User: What is the starting design, and how does it sit on its target?
The target is a PepSY domain-containing protein from Paenibacillus: MKKIYLILLMAVSITVIYQLHKPTIREDKAILKAKEYVNVINEKKSTGFHINRVTYCLLDNDTVWNRIIGSRQWTVMVDGVSVEINAYTGEFVRMIFPLDGVITELPK
The binder is a nanobody: QVQLVESGGGSVQAGGSLRLSCAASGNIFSILNMGWFRQAPGKEREGVAALFIRFREGYYADSVKGRFTVSLDNAKNTVYLQMNSLKPEDTALYYCAARPRRTDSTGAPGDSYQYWGQGTQVTVSA

Here is the predicted structure of the unmutated complex.
Amino acid sequence: MKKIYLILLMAVSITVIYQLHKPTIREDKAILKAKEYVNVINEKKSTGFHINRVTYCLLDNDTVWNRIIGSRQWTVMVDGVSVEINAYTGEFVRMIFPLDGVITELPK
Amino acid sequence: QVQLVESGGGSVQAGGSLRLSCAASGNIFSILNMGWFRQAPGKEREGVAALFIRFREGYYADSVKGRFTVSLDNAKNTVYLQMNSLKPEDTALYYCAARPRRTDSTGAPGDSYQYWGQGTQVTVSA
């Protein structure tokens, strides 16, 4: 009997449907988290990066495949600093300074 | 791999203008942002201007704000640095550099600028 193939197909289909509908954090929360992360750099590194103007906020890697595997990110441009944020959790991914380097972990 | 070739350097009197070009070739769709750096004799290399390719948004060192403009010509895969109101202090070897969107299959977390041109000399006389 081929019932096992039907059960496996149904399980895969349910998993795919679940991942396709998995919610992301909203744009407004992504912006707030991005500003918060830049402010952590200001506090820990004694810098004065501005956090007033957001020029772009984009949901990156928004493909069917990346929805299935859960690899989507928000990219937020905060006064010239690019902040990448996990689209599902709001956790920090990395920060890119246009004339300087890249930070992949926030300072403690 | 990305190859960068600068051009447009030369000599100019103070108050003059020059436009530097940086032609990019190779895997150019993997570039996150382009930067211009400069190094004067006896000094450390410093960032001058940067452009995020995706957003076409330029960022500048304080010493050049209002005088220099970075721009992109997609048709030619070329980034320009328009330098106006040049001062003798702007005399330096100018480099174009590129930062990749992400590291390749080697997996290292993002480094700063990985691809560099050979440089083009800018000389500003009083």
């Amino acid at each position: 009997m081929k019932k096992i193939y039907l059960i496996l197909l149904m399980a895969v289909s349910i998993t795919v449907i679940y991942q396709l509908h998995k919610p992301t954090i909203r744009e407004d929360k992504a912006i707030l988290k991005a500003k918060e992360y830049v402010n952590v750099i200001n506090e820990k590194k004694s810098t004065g990066f501005h956090i007033n103007r957001v020029t772009y906020c984009l949901l990156d890697n928004d493909t069917v495949w990346n929805r299935i595997i859960g690899s989507r990110q928000w990219t937020v441009m905060v006064d010239g600093v690019s902040v990448e944020i996990n689209a599902y959790t709001g956790e920090f991914v990395r920060m890119i300074f246009p004339l300087d380097g890249v930070i992949t972990e926030l300072p403690k | 791999q990305v190859q960068l070739v600068e051009s447009g350097g030369g000599s100019v009197q103070a108050g003059g203008s020059l436009r530097l070009s940086c032609a990019a070739s190779g895997n150019i769709f993997s570039i996150l942002n382009m930067g211009w750096f400069r190094q004067a004799p006896g000094k450390e290399r410093e960032g001058v201007a940067a452009l995020f390719i995706r957003f076409r948004e330029g960022y500048y060192a304080d010493s050049v704000k209002g005088r220099f403009t970075v721009s992109l010509d997609n048709a030619k895969n070329t980034v320009y640095l328009q330098m106006n109101s040049l001062k003798p202090e702007d005399t330096a070897l100018y480099y174009c550099a590129a930062r990749p969107r992400r590291t390749d299959s080697t997996g290292a977390p993002g480094d700063s600028y990985q691809y560099w041109g050979q440089g083009t000399q800018v000389t500003v006389s009083a």

Model: All structures and binding outcomes here are computed predictions, not measurements. Numbering runs sequentially along each chain, not by an antibody scheme. The binder's CDR2 lies across the target's strands, with F52, F55 and Y59 around target M77 and a salt bridge from R54 to target D60. In CDR3, R99 and Y113 hydrogen-bond to the backbone of the target's F97–D100 stretch.

User: What do F52→Y and F55→G do together?

Model: F52 touches target M77, S82, I96 and P98. F55 lies against target Y56, L58, T75 and M77. Little change is expected, so the start remains the running best. The pose moves and G55 has no lasting contact, but Y52 hydrogen-bonds to the target's G80 backbone, perhaps compensating.

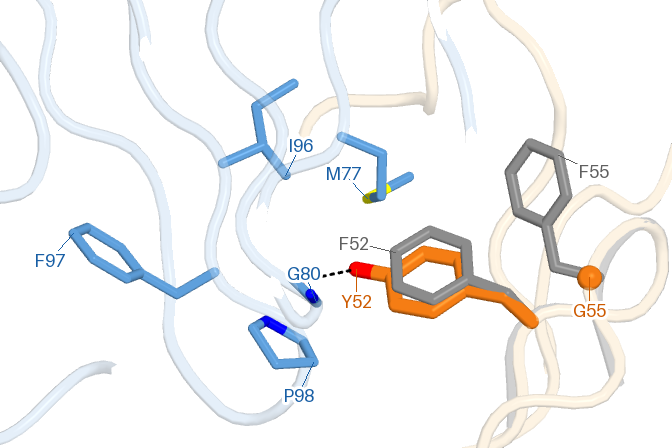
F52→Y and F55→G near target M77, G80 and P98, with old side chains gray, new ones orange and target residues blue. Dashes in these pictures mark polar contacts in a single prediction; the text counts only contacts that most of the models share.

User: And R99→K?

Model: R99 rests on target I96 and V102 and bonds to the F97 and D100 backbone. The predictions come out about even, and R99 stays. Lysine gives up the packing but retains both hydrogen bonds, suggesting that a donor is what counts.

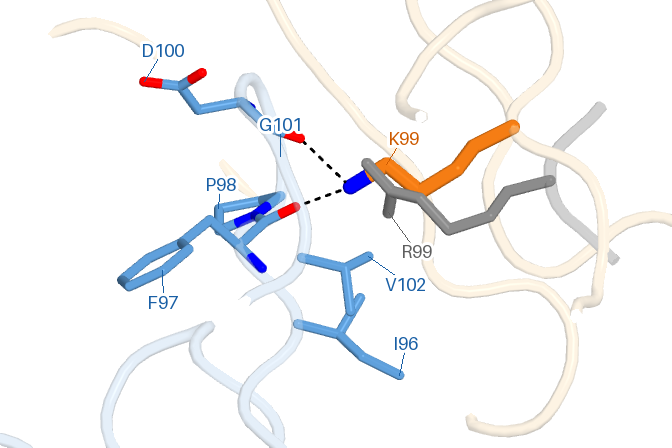
R99→K beside target I96, F97, D100 and V102.

User: What about A50→F?

Model: A50 sits against target P98 and L99. This edit is expected to hurt badly and is dropped. No reliable pose emerges, so the cause is uncertain, but a ring probably cannot fit where a methyl group already meets the target.

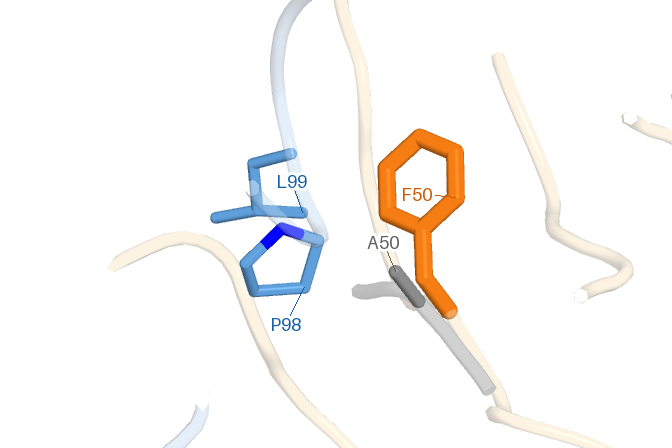
A50→F beside target P98 and L99.

User: How does F55→L fare?

Model: F55 spans target Y56, L58, T75 and M77, and bonds to Y56 through its backbone. Leucine is expected to hurt, so F55 stays. The binder shifts, and L55 reaches only target Y56 and M77. Reduced coverage may explain this, though glycine was tolerated alongside Y52, so size alone cannot.

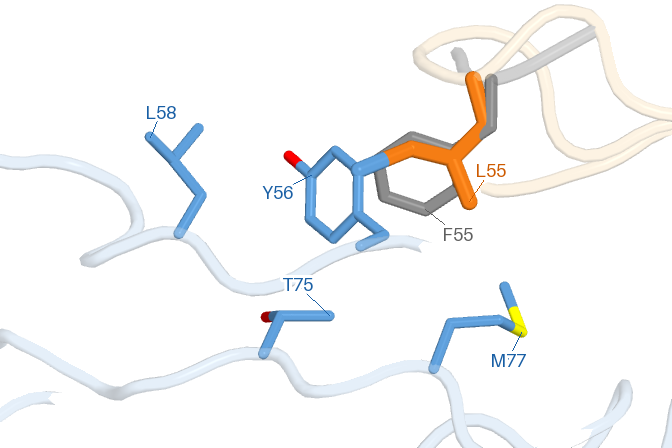
F55→L among target Y56, L58, T75 and M77.

User: What happens with F52→R, E57→W, Y59→F and G110→A?

Model: F52 covers the patch around target M77 and I96, E57 touches target T55, and Y59 meets target M77, G80 and P98. G110 has no steady partner. The set is expected to hurt and is discarded. R52 trades hydrophobic packing for bonds to target S82 and E84, close to the like-charged R94. W57 takes over target Y56 and M77 from binder F55, while F59 preserves its contacts. Either trade could be costly.

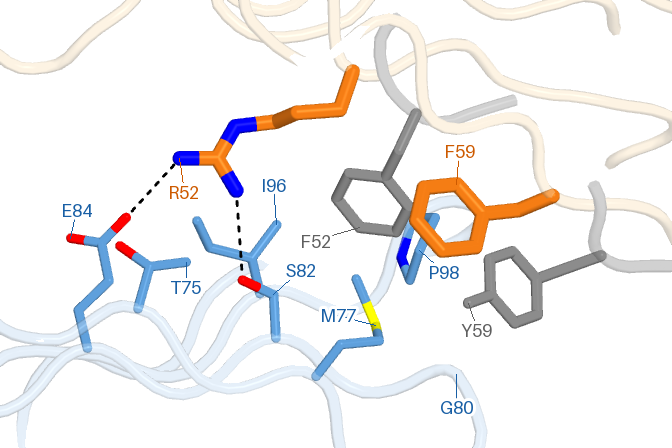
F52→R and Y59→F near target M77, S82, E84 and P98.

User: What does T103→P do?

Model: T103, in CDR3, makes no lasting target contact. Proline is expected to help, and this design becomes the running best. P103 nestles against target R94, I96 and V102 and takes over the backbone bond to R94 from binder R101. Its ring probably adds packing while stiffening the loop.

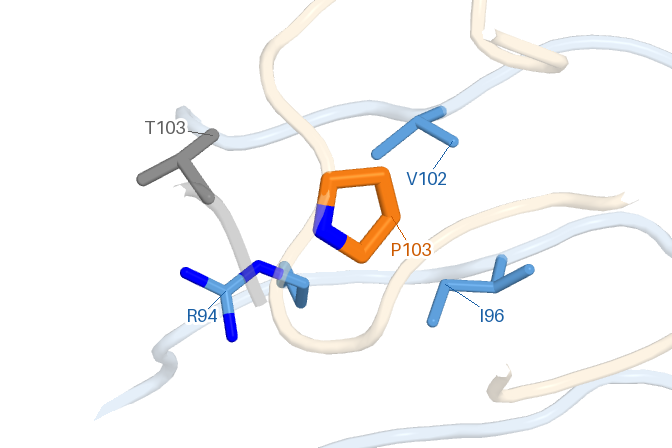
T103→P beside target R94, I96 and V102.

User: What about L32→E, E57→Q, D104→T and G107→S?

Model: L32, in CDR1, touches target I96, and E57 now meets target T55 and Y56. D104 grazes target V102 and T104, while G107 has no stable contact. Together they are expected to help, and all join the running best. In a shifted pose, E32 still touches target I96, though near the like-charged E84. Q57 retains a bond to target T55, and binder T104 reaches target V93. Removing two negative charges may suit this partly acidic face, but no edit can be credited alone.

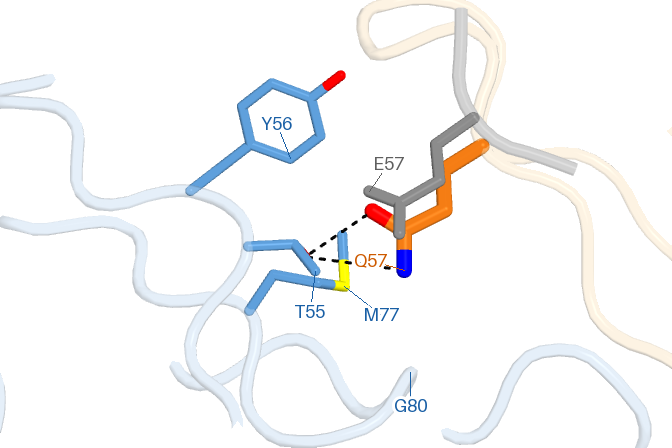
E57→Q near target T55, Y56, M77 and G80.

User: And S107→Q with Y113→P?

Model: S107 brushes target T104, and Y113 bonds to the target's P98 backbone. Here the pair is expected to hurt severely, so neither is kept. Both new residues lack steady contacts, and binder R99 loses its bond to target F97. Proline cannot supply tyrosine's hydrogen bond and may distort CDR3, though glutamine could share the blame.

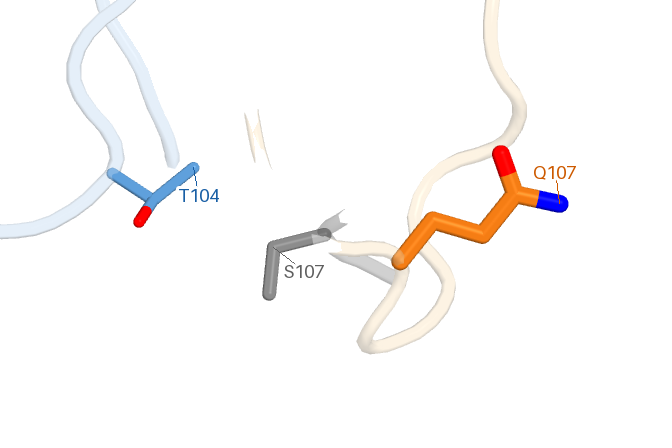
S107→Q near target T104.

User: How do A50→V, F55→I, R99→M and R102→D fare?

Model: A50 meets target P98 and L99, and F55 covers target Y56, T75 and M77. R99 bonds to the target's F97 and D100 backbone, and R102's backbone bonds to target R94. The combination is expected to hurt greatly and is set aside. The pose changes: V50 holds its contacts, but I55 loses target T75 and the Y56 bond, and neither M99 nor D102 retains its hydrogen bonds. Those losses plausibly add up.

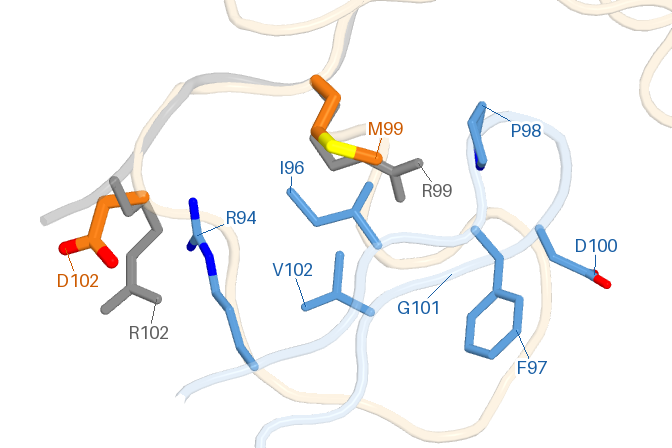
R99→M and R102→D near target R94, F97, D100 and V102.

User: What comes of R56→G and Q57→D?

Model: R56 has no regular partner, and Q57 bonds to target T55. No real difference is expected, and the running best stands. G56 is also unengaged, while D57 bonds to target Y56 instead, apparently an even exchange.

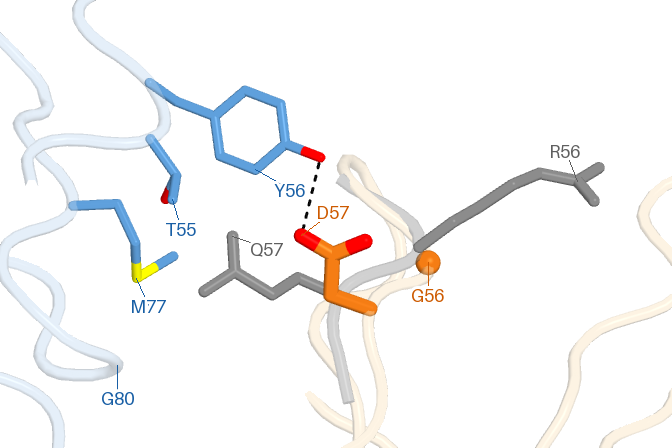
R56→G and Q57→D near target T55 and Y56.

User: What about E32→D and R54→Q?

Model: E32 leans on target I96 near E84, and R54 forms a salt bridge with target D60. These edits are expected to hurt substantially and are not kept. The binder moves, D32 falls out of contact, Q54 only skims target Y56, and binder F52 loses target S82 and I96. Shortening one side chain and neutralizing the other may remove two supports.

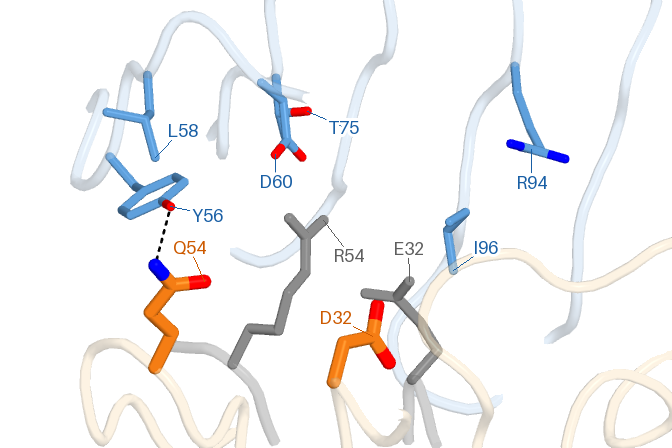
E32→D and R54→Q near target Y56, D60 and I96.

User: And R54→W with R102→T?

Model: R54 pairs with target D60, and R102's backbone bonds to target R94. This round is expected to hurt a great deal, leaving the running best unchanged. In an altered pose, W54 only grazes target Y56, and T102 only grazes target R94. Both rounds that replace R54 fare poorly, which points to its charge, although neither isolates it.

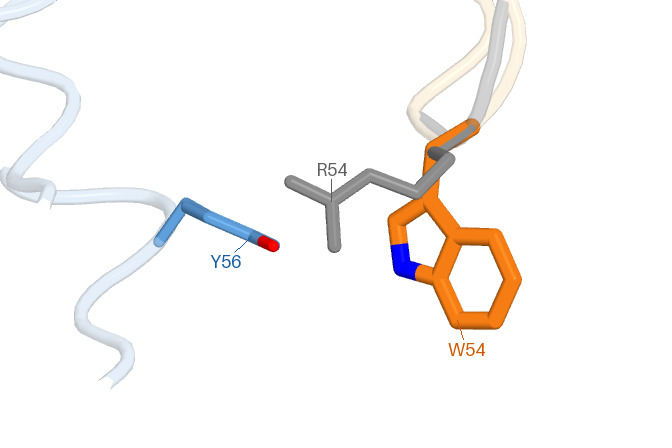
R54→W near target Y56.

User: What do Q57→D and T104→S do?

Model: Q57 bonds to target T55, and binder T104 touches target V93. The expected effect is neutral, so neither carries forward. D57 again bonds to target Y56, and S104 finds target Q73. Both positions seem able to swap partners cheaply.

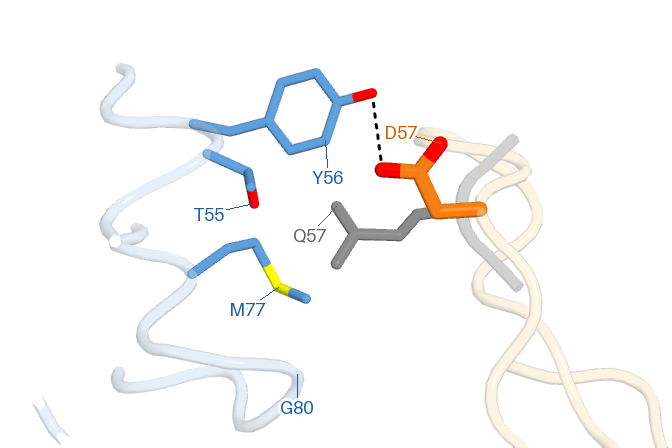
Q57→D near target T55 and Y56.

User: How about S105→R and A108→Y?

Model: Neither of these CDR3 residues has a steady target contact. The pair is expected to help and enters the running best. Y108 settles against target I41, F49, F97 and D100, with a backbone bond to K45. Binder R54 also gains a salt bridge to target E84. R105 remains unengaged, so the ring covering fresh hydrophobic surface is the likelier cause, though it is not tried alone.

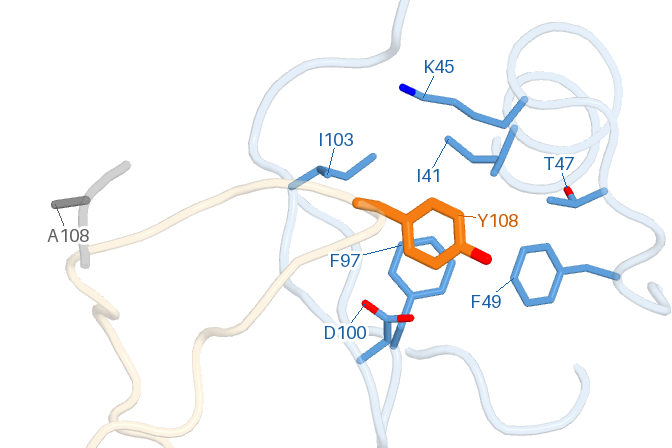
A108→Y among target I41, K45, F49, F97 and D100.

User: What does Y113→R do?

Model: Y113 donates a hydrogen bond to the target's P98 backbone. Arginine is expected to hurt sharply, so tyrosine stays. R113 finds no lasting partner, the pose moves, and the salt bridges from binder E32 to target R94 and binder R54 to target E84 disappear. A flexible, charged chain seems ill suited beside the target's nonpolar P98 and L99.

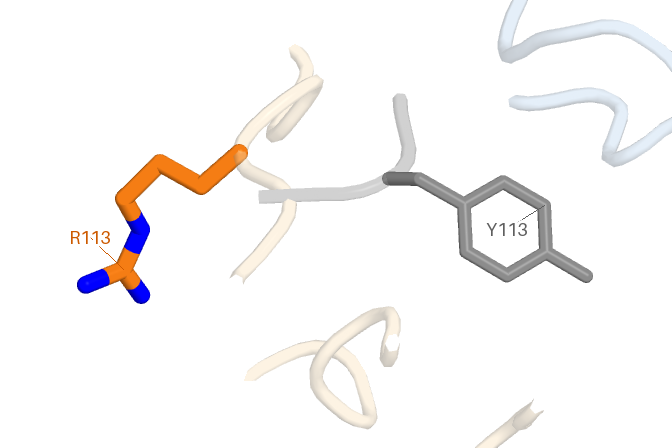
Close-up of Y113→R, with no target residue near enough to be drawn.

User: And R101→V?

Model: R101 bonds to target R94 through its backbone. Predicted binding is essentially unchanged, and R101 stays. Valine makes the same bond, so the side chain probably matters little.

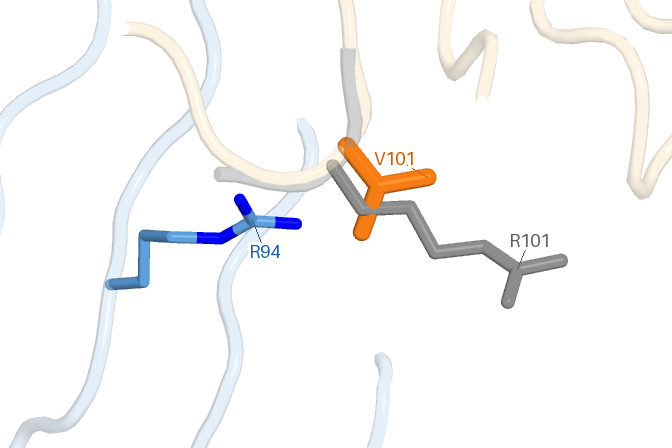
R101→V beside target R94.

User: What about Y113→F?

Model: Y113's hydroxyl reaches the target's P98 backbone. Removing it is expected to hurt, though less than arginine does, and the edit is dropped. F113 rests on target L99 but cannot make the hydrogen bond. The ring seems to do part of the job and the hydroxyl the rest.

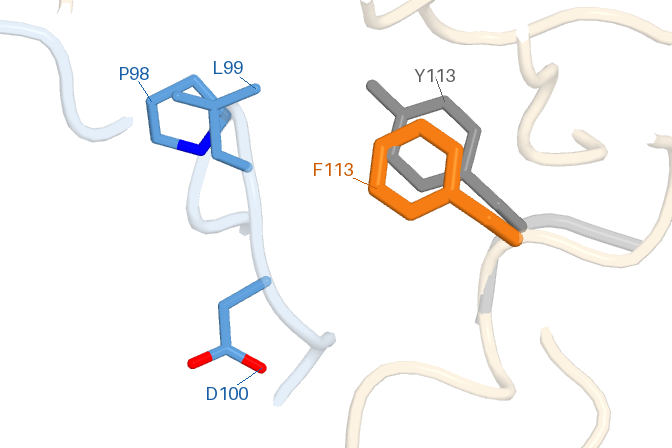
Y113→F near target P98, L99 and D100.

User: Which design comes out best overall?

Model: The one carrying L32→E, E57→Q, T103→P, D104→T, S105→R, G107→S and A108→Y. It is predicted to bind far better than the start, with a confidently modelled interface.
Its sequence is: QVQLVESGGGSVQAGGSLRLSCAASGNIFSIENMGWFRQAPGKEREGVAALFIRFRQGYYADSVKGRFTVSLDNAKNTVYLQMNSLKPEDTALYYCAARPRRPTRTSYPGDSYQYWGQGTQVTVSA

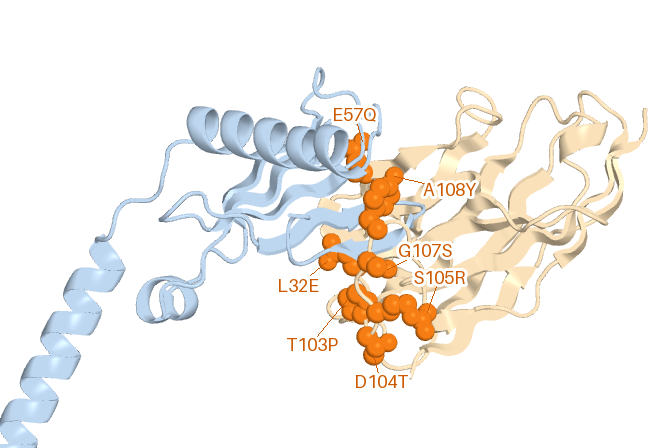
The final complex, with the target pale blue, the binder pale orange and side chains that differ from the start as orange spheres.

User: What does this target want from a binder?

Model: The predictions favor aromatic residues at binder positions 52, 55 and 59, covering the target's strands and P98–L99, with a small alanine at 50. They favor hydrogen-bond donors facing the target's F97–D100 backbone: arginine or lysine at 99, and tyrosine at 113. In CDR3, proline at 103 is favored near target V102, and probably tyrosine at 108 against target I41, F49 and F97. On evidence from combined edits, they also favor arginine at 54 for target D60 and E84, and glutamate at 32 for target R94 and I96.

Binder positions 56, 57, 101 and 104 appear more forgiving. The predictions argue against a bulky ring at 50, leucine at 55 and losing tyrosine at 113, and, less certainly, against removing the charge at 54 or the donor at 99.